# Mutations in a minibinder against a Saprospiraceae sugar transporter

The binder covers a surface made mostly of loops on a sugar transporter from a Saprospiraceae bacterium. Methionine, phenylalanine and proline side chains give this surface its nonpolar character, with acidic residues and exposed backbone alongside.

Target sequence, possibly a single domain of the protein: MSKILIFCFASVLSFFSNAQNNAPLDPVKWFYVAQKTADGEYNLLITANIEKKWNIYSQYLPSNDGPVATTFSFEKDNIAELVGKTTEDGHKKEGFDEMFGMNVVKFTDKVVFTQKVKVKKGTKSIKGVVNYMCCDSEMCLPPKDVSFEILL

Starting binder, 76 residues: MEEEKEEYLELLEEFEEYYEKKGVDEKILEYLEKIMEKLEKGEGYAFFRKEKNDPELFREFIREYKKFLKIKKEKQ

Predicted structure:
Amino acid sequence: MSKILIFCFASVLSFFSNAQNNAPLDPVKWFYVAQKTADGEYNLLITANIEKKWNIYSQYLPSNDGPVATTFSFEKDNIAELVGKTTEDGHKKEGFDEMFGMNVVKFTDKVVFTQKVKVKKGTKSIKGVVNYMCCDSEMCLPPKDVSFEILL
Amino acid sequence: MEEEKEEYLELLEEFEEYYEKKGVDEKILEYLEKIMEKLEKGEGYAFFRKEKNDPELFREFIREYKKFLKIKKEKQ
Repeated sequence: MSKILIFCFASVLSFFSNAQNNAPLDPVKWFYVAQKTADGEYNLLITANIEKKWNIYSQYLPSNDGPVATTFSFEKDNIAELVGKTTEDGHKKEGFDEMFGMNVVKFTDKVVFTQKVKVKKGTKSIKGVVNYMCCDSEMCLPPKDVSFEILL
Repeated sequence: MEEEKEEYLELLEEFEEYYEKKGVDEKILEYLEKIMEKLEKGEGYAFFRKEKNDPELFREFIREYKKFLKIKKEKQ
């Protein structure tokens, strides 16, 4: 039996990144996909991939006095109905945040936000905006709007 | 890069004008001025840096900034 395959993965990737004094402009990458569930009905899956050591905050925080919660605004021209709340599925951390002096709910690594929608006949895409704030252990960046268009 | 820097500077200047009209805490204005200075120097777009900023002051700053953003969106 060949042992050679084990060596092929061990030695290739030696990327060193040294973060300078400047924060990355945006440690969060957004991805979008629609899943058809019935005629005129879709789940909109909105994924945040979050750089190591960074986090974003849940839509559903215990107070409005803390960090900027993640929020979604969907353009309603093509939407007949937003069905239920936008759900969250990801690497969740809950607990007291000393920076904000309160319990928060945050996500690291990856989180998928899912919104079920019923669309108007002939709709080809859904446009919207996500607003979010990200922090790591040392700094917080300004809240940011990211516009999206999700093809159906 | 330079477009995003200009966009943030304009937004922060707009917030500064809003906050000055309230006639309130000079510490918030000093905090904002330091943020804008660092942005102009290319030191990043952080609202808070643990080694340099008071957490209580940051908390008050972000509370006021969120109020400003809400008012700004309502004018659109």

At the start, a long binder loop pairs with the target's backbone at Glu138 and Cys140. The binder's third helix lies across the target's Met99, Phe100, Met133 and Pro143 and reaches the loop from Asn64 to Val68.

All structures and effects reported here are computed, and none is measured. Each round mutates the best design so far, called the baseline, and is compared with it.

Round 1. With Tyr8Trp/Gly44Met/Arg59Val, the baseline is predicted to remain the better binder. The variant has no reliable docked structure. In the baseline, binder residues Tyr8 and Gly44 only graze the target, whereas Arg59, in the third helix, hydrogen-bonds to the backbone of the target's Met99 and Phe100. Valine cannot make these side-chain bonds, which is a plausible cause, though the three mutations are not separated.

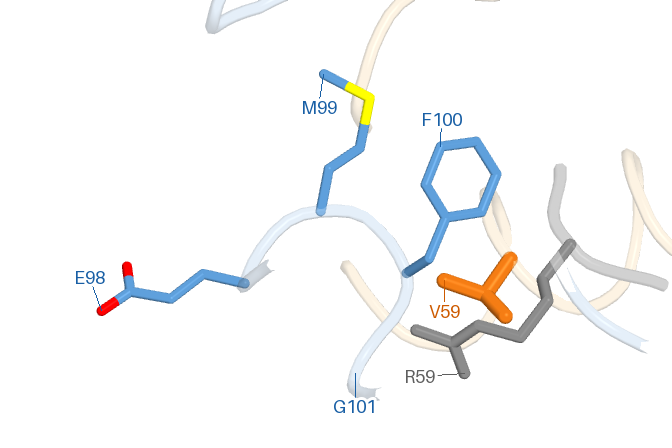
Arg59Val near the target's Glu98 to Gly101, with the old side chain gray, the new one orange and target residues blue. Here and below, any dashes link polar atoms that lie close in one sampled model; some don't hold up in repeat predictions, and the text doesn't count them.

Round 2. If Gly42Ala/Tyr45Leu is made, the binder is expected to bind about equally well. Binder loop position 42 loses its backbone hydrogen bond to the target's Asn22, and position 45 moves from the target's Pro142 to Leu25. The binder shifts, gaining contact with the target's Phe100, Leu141 and Pro143 while leaving Met133. These changes may cancel, and the baseline stays.

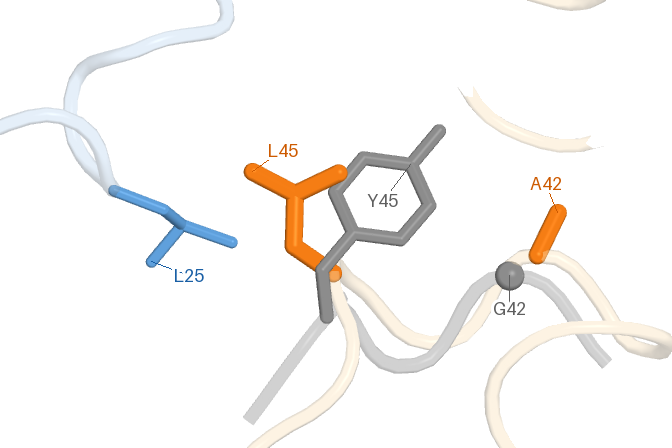
Tyr45Leu and Gly42Ala near the target's Leu25, with the old binder laid onto the new pose.

Round 3. Met36Ile/Glu43Pro/Pro55Ala is a probable large impairment. The variant cannot be placed on the target with confidence. Binder Met36, in the second helix, has no stable contact to lose, and Pro55, in the third, only brushes the target's Met99. Binder Glu43 hydrogen-bonds through its backbone to the target's Asn22. Proline lacks an amide hydrogen and restricts the backbone, so it may disturb this part of the loop, but its share is unknown.

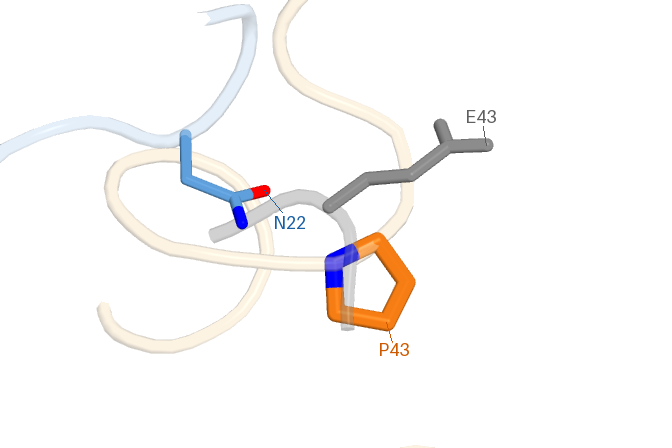
Glu43Pro beside the target's Asn22, with the variant laid onto the earlier design's pose.

Round 4. The Tyr45Pro variant is predicted to show much stronger binding than the baseline. Proline packs against the target's Pro142, as tyrosine did, and binder Leu69 in the third helix gains contact with the target's Pro143. So small a change in contacts hardly explains the size of the gain. Proline may hold the loop in a shape suited to pairing, which neither tyrosine nor leucine would enforce. This variant becomes the baseline.

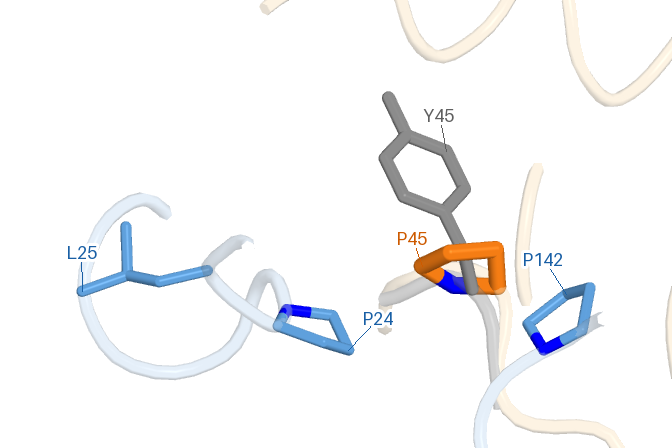
Tyr45Pro with the target's Pro24, Leu25 and Pro142.

Round 5. Given Arg49Met/Arg63His, the binder will likely bind the target less well. In the binder loop, Met49 packs on the target's Met139, which arginine only grazed along with Glu138. In the third helix, His63 stays at the fringe of the target's Asp65, and Ile62 loses the target's Met133. That loss, or the removal of positive charge near two acidic residues, may outweigh the new packing. Neither mutation is kept.

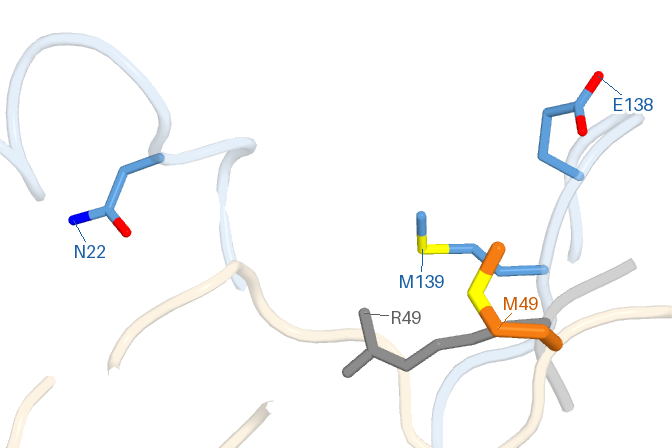
Arg49Met with the target's Asn22, Glu138 and Met139.

Round 6. With Glu43Ile/Ile62Ala/Arg63Ile introduced, predicted affinity falls sharply. No dependable binding arrangement emerges. Binder Glu43 has no stable contact in this baseline and Arg63 is marginal, but Ile62 rests on the target's Val68 and Met133. Alanine is probably too short to fill that nonpolar space, making it the leading suspect among the three.

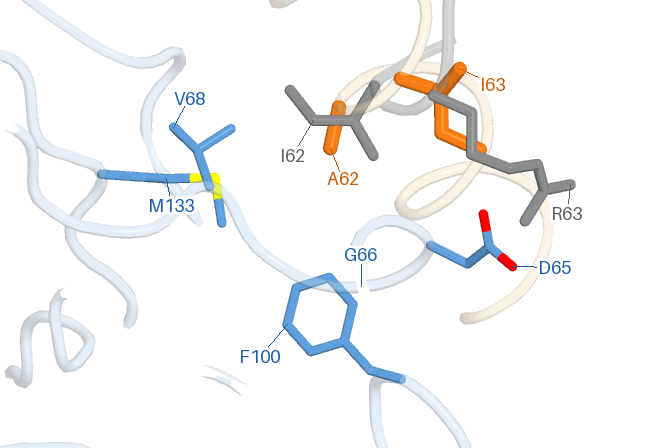
Ile62Ala and Arg63Ile with the target's Asp65, Gly66, Val68, Phe100 and Met133.

Round 7. Against Phe58Tyr/Ile62Thr/Lys66Met, the baseline is predicted to be by far the better binder. The variant's position on the target is uncertain. All three sites belong to the binder's third helix. Phe58 packs on the target's Met99, Phe100, Met133 and Cys140, Ile62 on Val68 and Met133, and Lys66 hydrogen-bonds to the backbone of the target's Asn64 and Gly66. The mutations put hydroxyl groups against nonpolar surface and remove a hydrogen-bond donor, any of which could be costly.

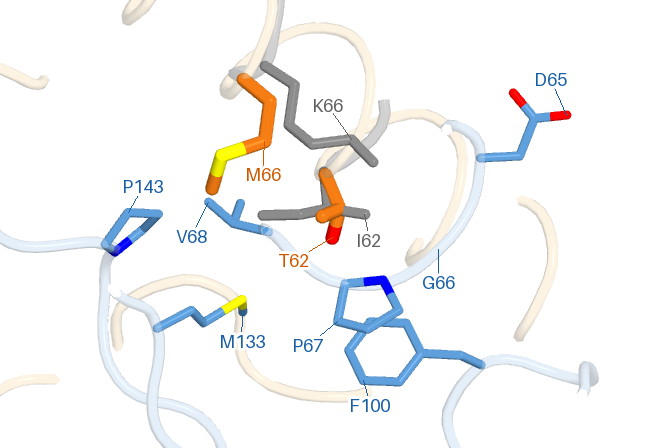
Lys66Met and Ile62Thr near the target's Asp65 to Val68, Phe100, Met133 and Pro143, with the variant laid onto the earlier design's pose.

Round 8. If Gly42Glu/Pro45Tyr is made, the binder is expected to bind much worse. No credible complex is obtained. Restoring tyrosine at binder position 45, against the target's Pro142, undoes round 4. The variant thus differs from the starting design only by Glu42, and that design does dock. Glutamate therefore seems to add harm of its own, perhaps by constraining the loop where glycine lightly touches the target's Asn22.

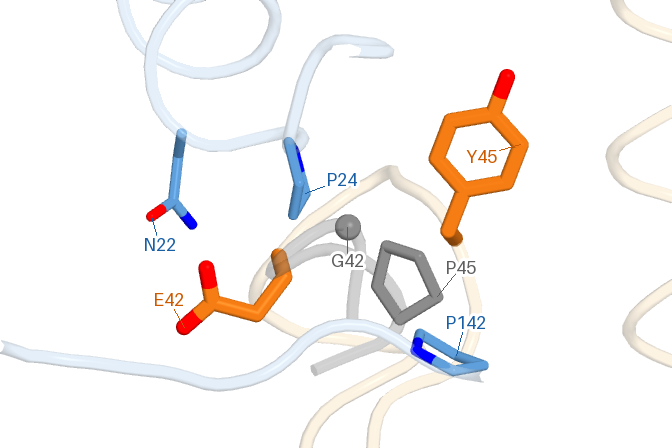
Pro45Tyr and Gly42Glu near the target's Asn22, Pro24 and Pro142, with the variant laid onto the earlier design's pose.

Round 9. Met1Leu/Phe48Tyr/Tyr65Arg is a probable large impairment. Most contacts persist: binder Tyr48 keeps the packing on the target's Met99 and the backbone bond to Cys140, and Arg65 still lies on the target's Pro143. Binder Leu1 grazes the target's Leu25, while Leu69 loses Pro143. The contacts explain little of the drop. Arginine may be a poorer partner for proline than an aromatic ring, or the added hydroxyl at 48 may be unwelcome.

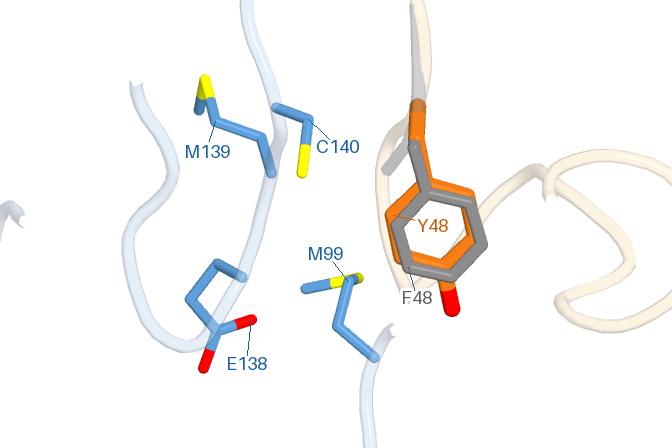
Phe48Tyr with the target's Met99, Glu138, Met139 and Cys140.

Round 10. The Arg59Glu variant is predicted to show much weaker binding than the baseline. It has no reliable docked structure, and here a single mutation is responsible. Binder Arg59 hydrogen-bonds to the backbone of the target's Glu98 and Met99 and lies against Phe100. Glutamate, like valine in round 1, cannot donate to backbone carbonyls through its side chain, and it also brings negative charge near Glu98. The site appears to need a long, positively charged donor.

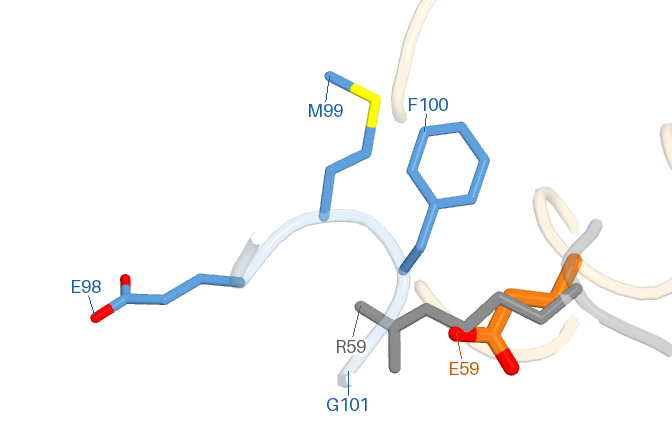
Arg59Glu with the target's Glu98, Met99, Phe100 and Gly101.

Round 11. Given Pro45Gln/Asp54Ile/Arg63Lys, the binder will likely bind far less well. Its placement on the target is unresolved. In the baseline, binder Asp54, just before the third helix, makes no stable contact, and Arg63 only skims the target's Asp65. Glutamine at 45 gives up the proline that rests on the target's Pro142. Lost loop rigidity would agree with rounds 4 and 8, although the other mutations may contribute.

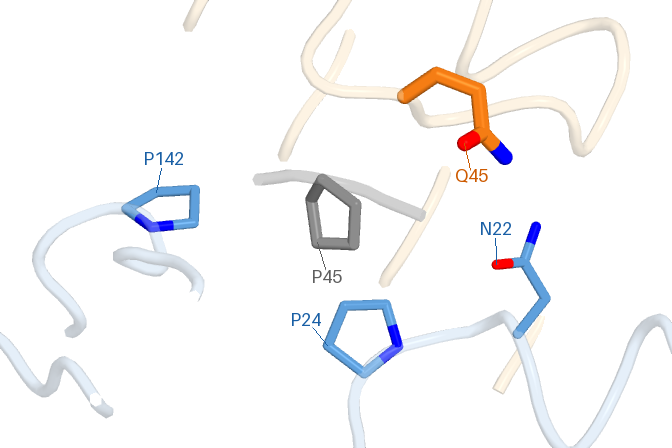
Pro45Gln near the target's Asn22, Pro24 and Pro142, with the variant laid onto the earlier design's pose.

Round 12. With Met1Gln/Glu51Asp/Ile62Tyr introduced, predicted affinity falls. Binder Gln1 and Asp51 gain only glancing contacts with the target's Leu25 and Met99, respectively. Binder Tyr62 keeps the target's Met133 but exchanges Val68 for Phe100, and binder Phe48 loses its backbone bond to the target's Cys140. The larger ring may displace the binder enough to loosen that pairing, though it is not tested alone.

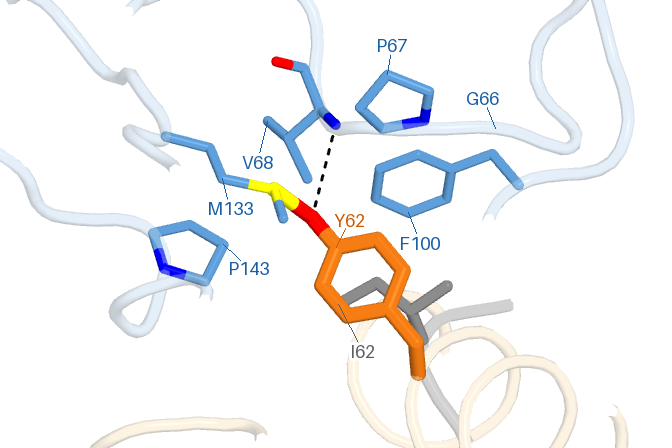
Ile62Tyr with the target's Gly66, Pro67, Val68, Phe100, Met133 and Pro143.

Round 13. With Phe47Val/Lys50Phe, the baseline is predicted to be outperformed. Binder Phe50 keeps the backbone bond to the target's Glu138 and lays its ring on Met99, a natural nonpolar partner. Binder Val47 packs on the target's Met139, giving up the old contacts with Cys140, Pro142 and Pro143. Binder Phe48 still bonds to Cys140 and now rests on Pro142. The loop seems to settle into a better fit, but neither mutation can be credited alone. Both enter the baseline.

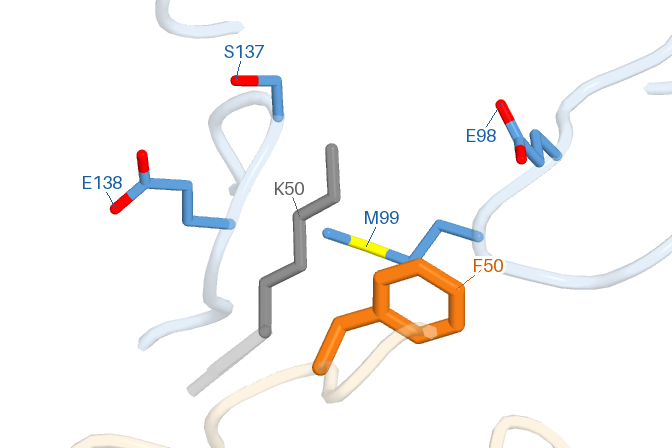
Lys50Phe with the target's Glu98, Met99, Ser137 and Glu138.

Round 14. If Ala46Asp/Phe48Tyr is made, the binder is expected to bind much worse. No trustworthy arrangement of the two proteins results. Both binder loop residues pack on the target's Pro142 in the baseline, and Phe48 also pairs with the backbone of Cys140. A carboxylate and a hydroxyl would be costly to bury here. Tyr48 also appears in round 9, but neither variant isolates it.

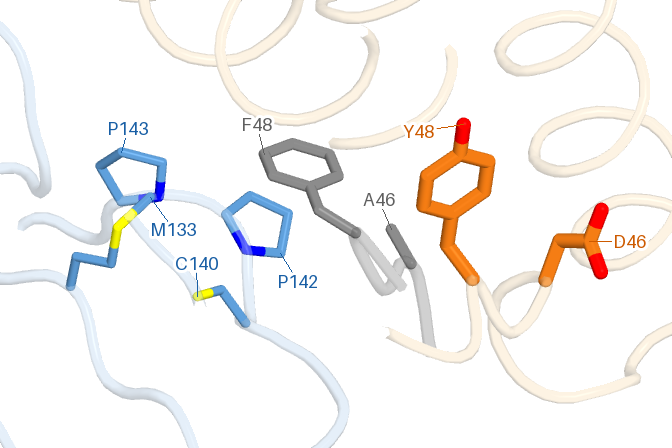
Phe48Tyr and Ala46Asp near the target's Met133, Cys140, Pro142 and Pro143, with the variant laid onto the earlier design's pose.

Round 15. Lys66Phe is a probable large impairment. Binder Lys66 hydrogen-bonds to the backbone of the target's Asn64, Gly66 and Pro67. Phenylalanine loses these bonds and packs on the target's Val68, Met133 and Pro143. Binder Tyr65 and Leu69 lose Pro143 and Ile62 loses Phe100, while Val47 and Arg49 gain the target's Leu141 and Met139. The added packing apparently cannot replace the lysine's polar anchor, which Met66 in round 7 also lacks.

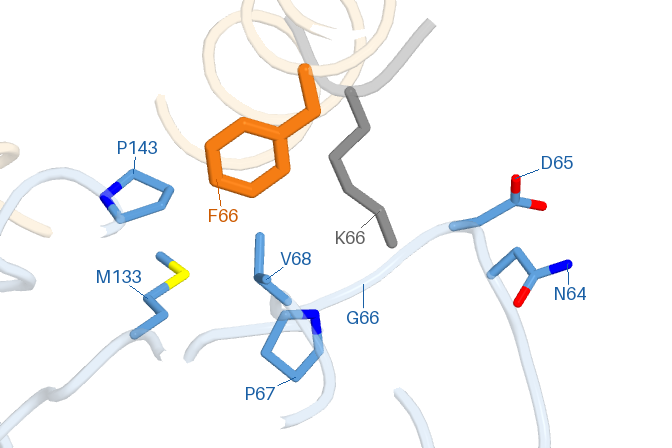
Lys66Phe with the target's Asn64 to Val68, Met133 and Pro143.

Round 16. The Glu30Lys variant is predicted to bind on par with the baseline. Position 30 is in the binder's second helix and has no stable target contact with either residue, which probably explains why reversing its charge matters little. Binder Met1 gains contact with the target's Pro24 without clear benefit. The baseline is unchanged.

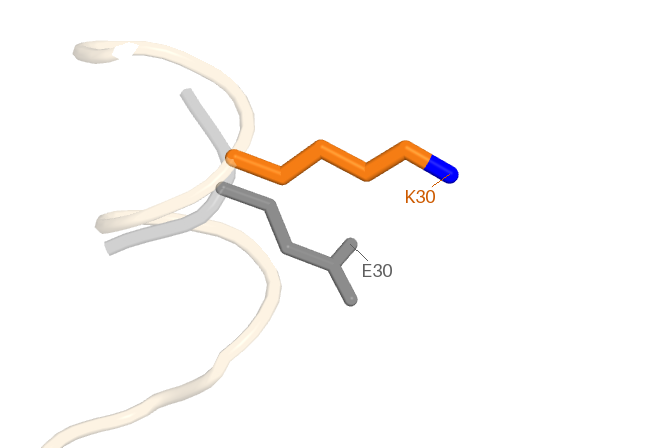
Glu30Lys, with no target residue close enough to be drawn.

Round 17. Given Leu12Phe/Val24Ala/Arg63Lys, the binder will likely bind the target better. Phe12, in the binder's first helix, just reaches the target's Pro142. Binder loop position 24 still has no stable contact, and Lys63 gives up the packing of arginine on the target's Asp65. These contacts do not explain the gain, which might come from packing within the binder. All three mutations are carried forward.

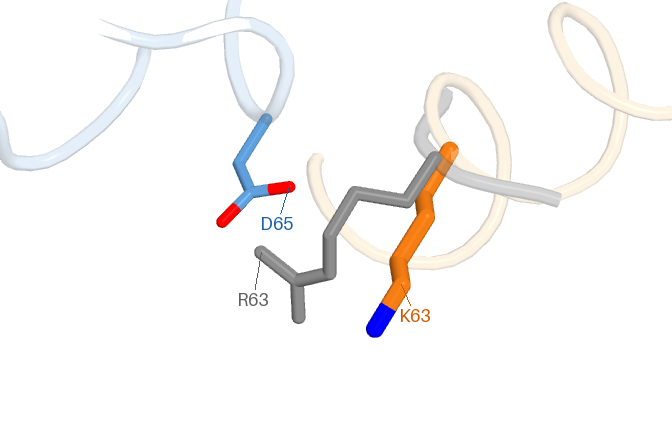
Arg63Lys with the target's Asp65.

Round 18. With Phe58Arg/Tyr65Asn introduced, predicted affinity falls steeply. The variant finds no convincing position on the target. Binder Phe58 sits against the target's Met99, Phe100 and Cys140, where arginine would put a charge among nonpolar groups. Asparagine at binder position 65 removes the ring that covers the target's Pro143. Either could account for the loss, and neither is kept.

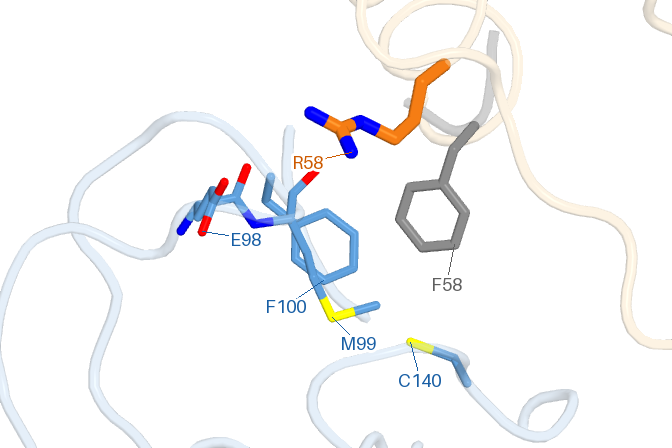
Phe58Arg near the target's Glu98, Met99, Phe100 and Cys140, with the variant laid onto the earlier design's pose.

The best design overall is that of round 17, carrying Leu12Phe/Val24Ala/Tyr45Pro/Phe47Val/Lys50Phe/Arg63Lys. Its interface is modelled with confidence, and it is predicted to bind far better than the starting design.

Final binder: MEEEKEEYLELFEEFEEYYEKKGADEKILEYLEKIMEKLEKGEGPAVFRFEKNDPELFREFIKEYKKFLKIKKEKQ

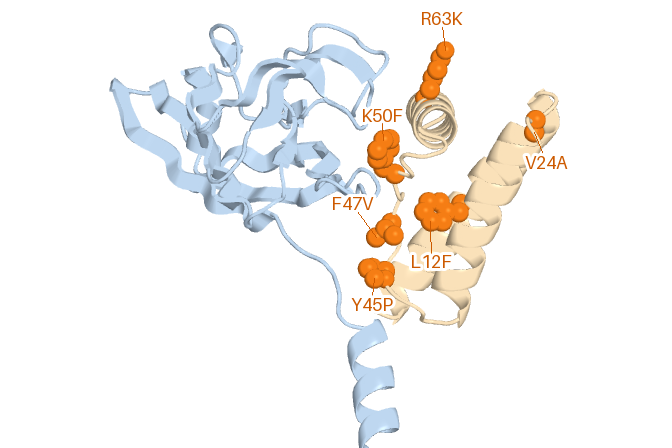
The final complex, with the target pale blue, the binder pale orange and side chains that differ from the start shown as orange spheres.

The predictions favor a binder loop whose backbone pairs with the target's Cys140 and Glu138, through binder positions 48 and 50, with nonpolar side chains around the pairing. Proline at 45, which finally rests on the target's Leu25, gives the clearest single gain. Binder Ala46 and Phe48 cover the target's Pro142, while Val47 and Phe50, favored as a pair, cover Met139 and Met99.

In the binder's third helix, the predictions favor Phe58 and Ile62 on the patch formed by the target's Met99, Phe100 and Met133, and Tyr65 and Leu69 on Pro143. Two positively charged donors flank this packing: Arg59 for the target backbone at Glu98 and Met99, and Lys66 for that at Asn64, Gly66 and Pro67.

The changes most clearly to avoid are an acid at binder position 59 and an aromatic ring in place of Lys66. On less direct evidence, from combined mutations, the predictions also disfavor replacing Pro45, placing glutamate at 42, resizing Ile62, and adding polarity or charge at 46, 48, 58 or 65.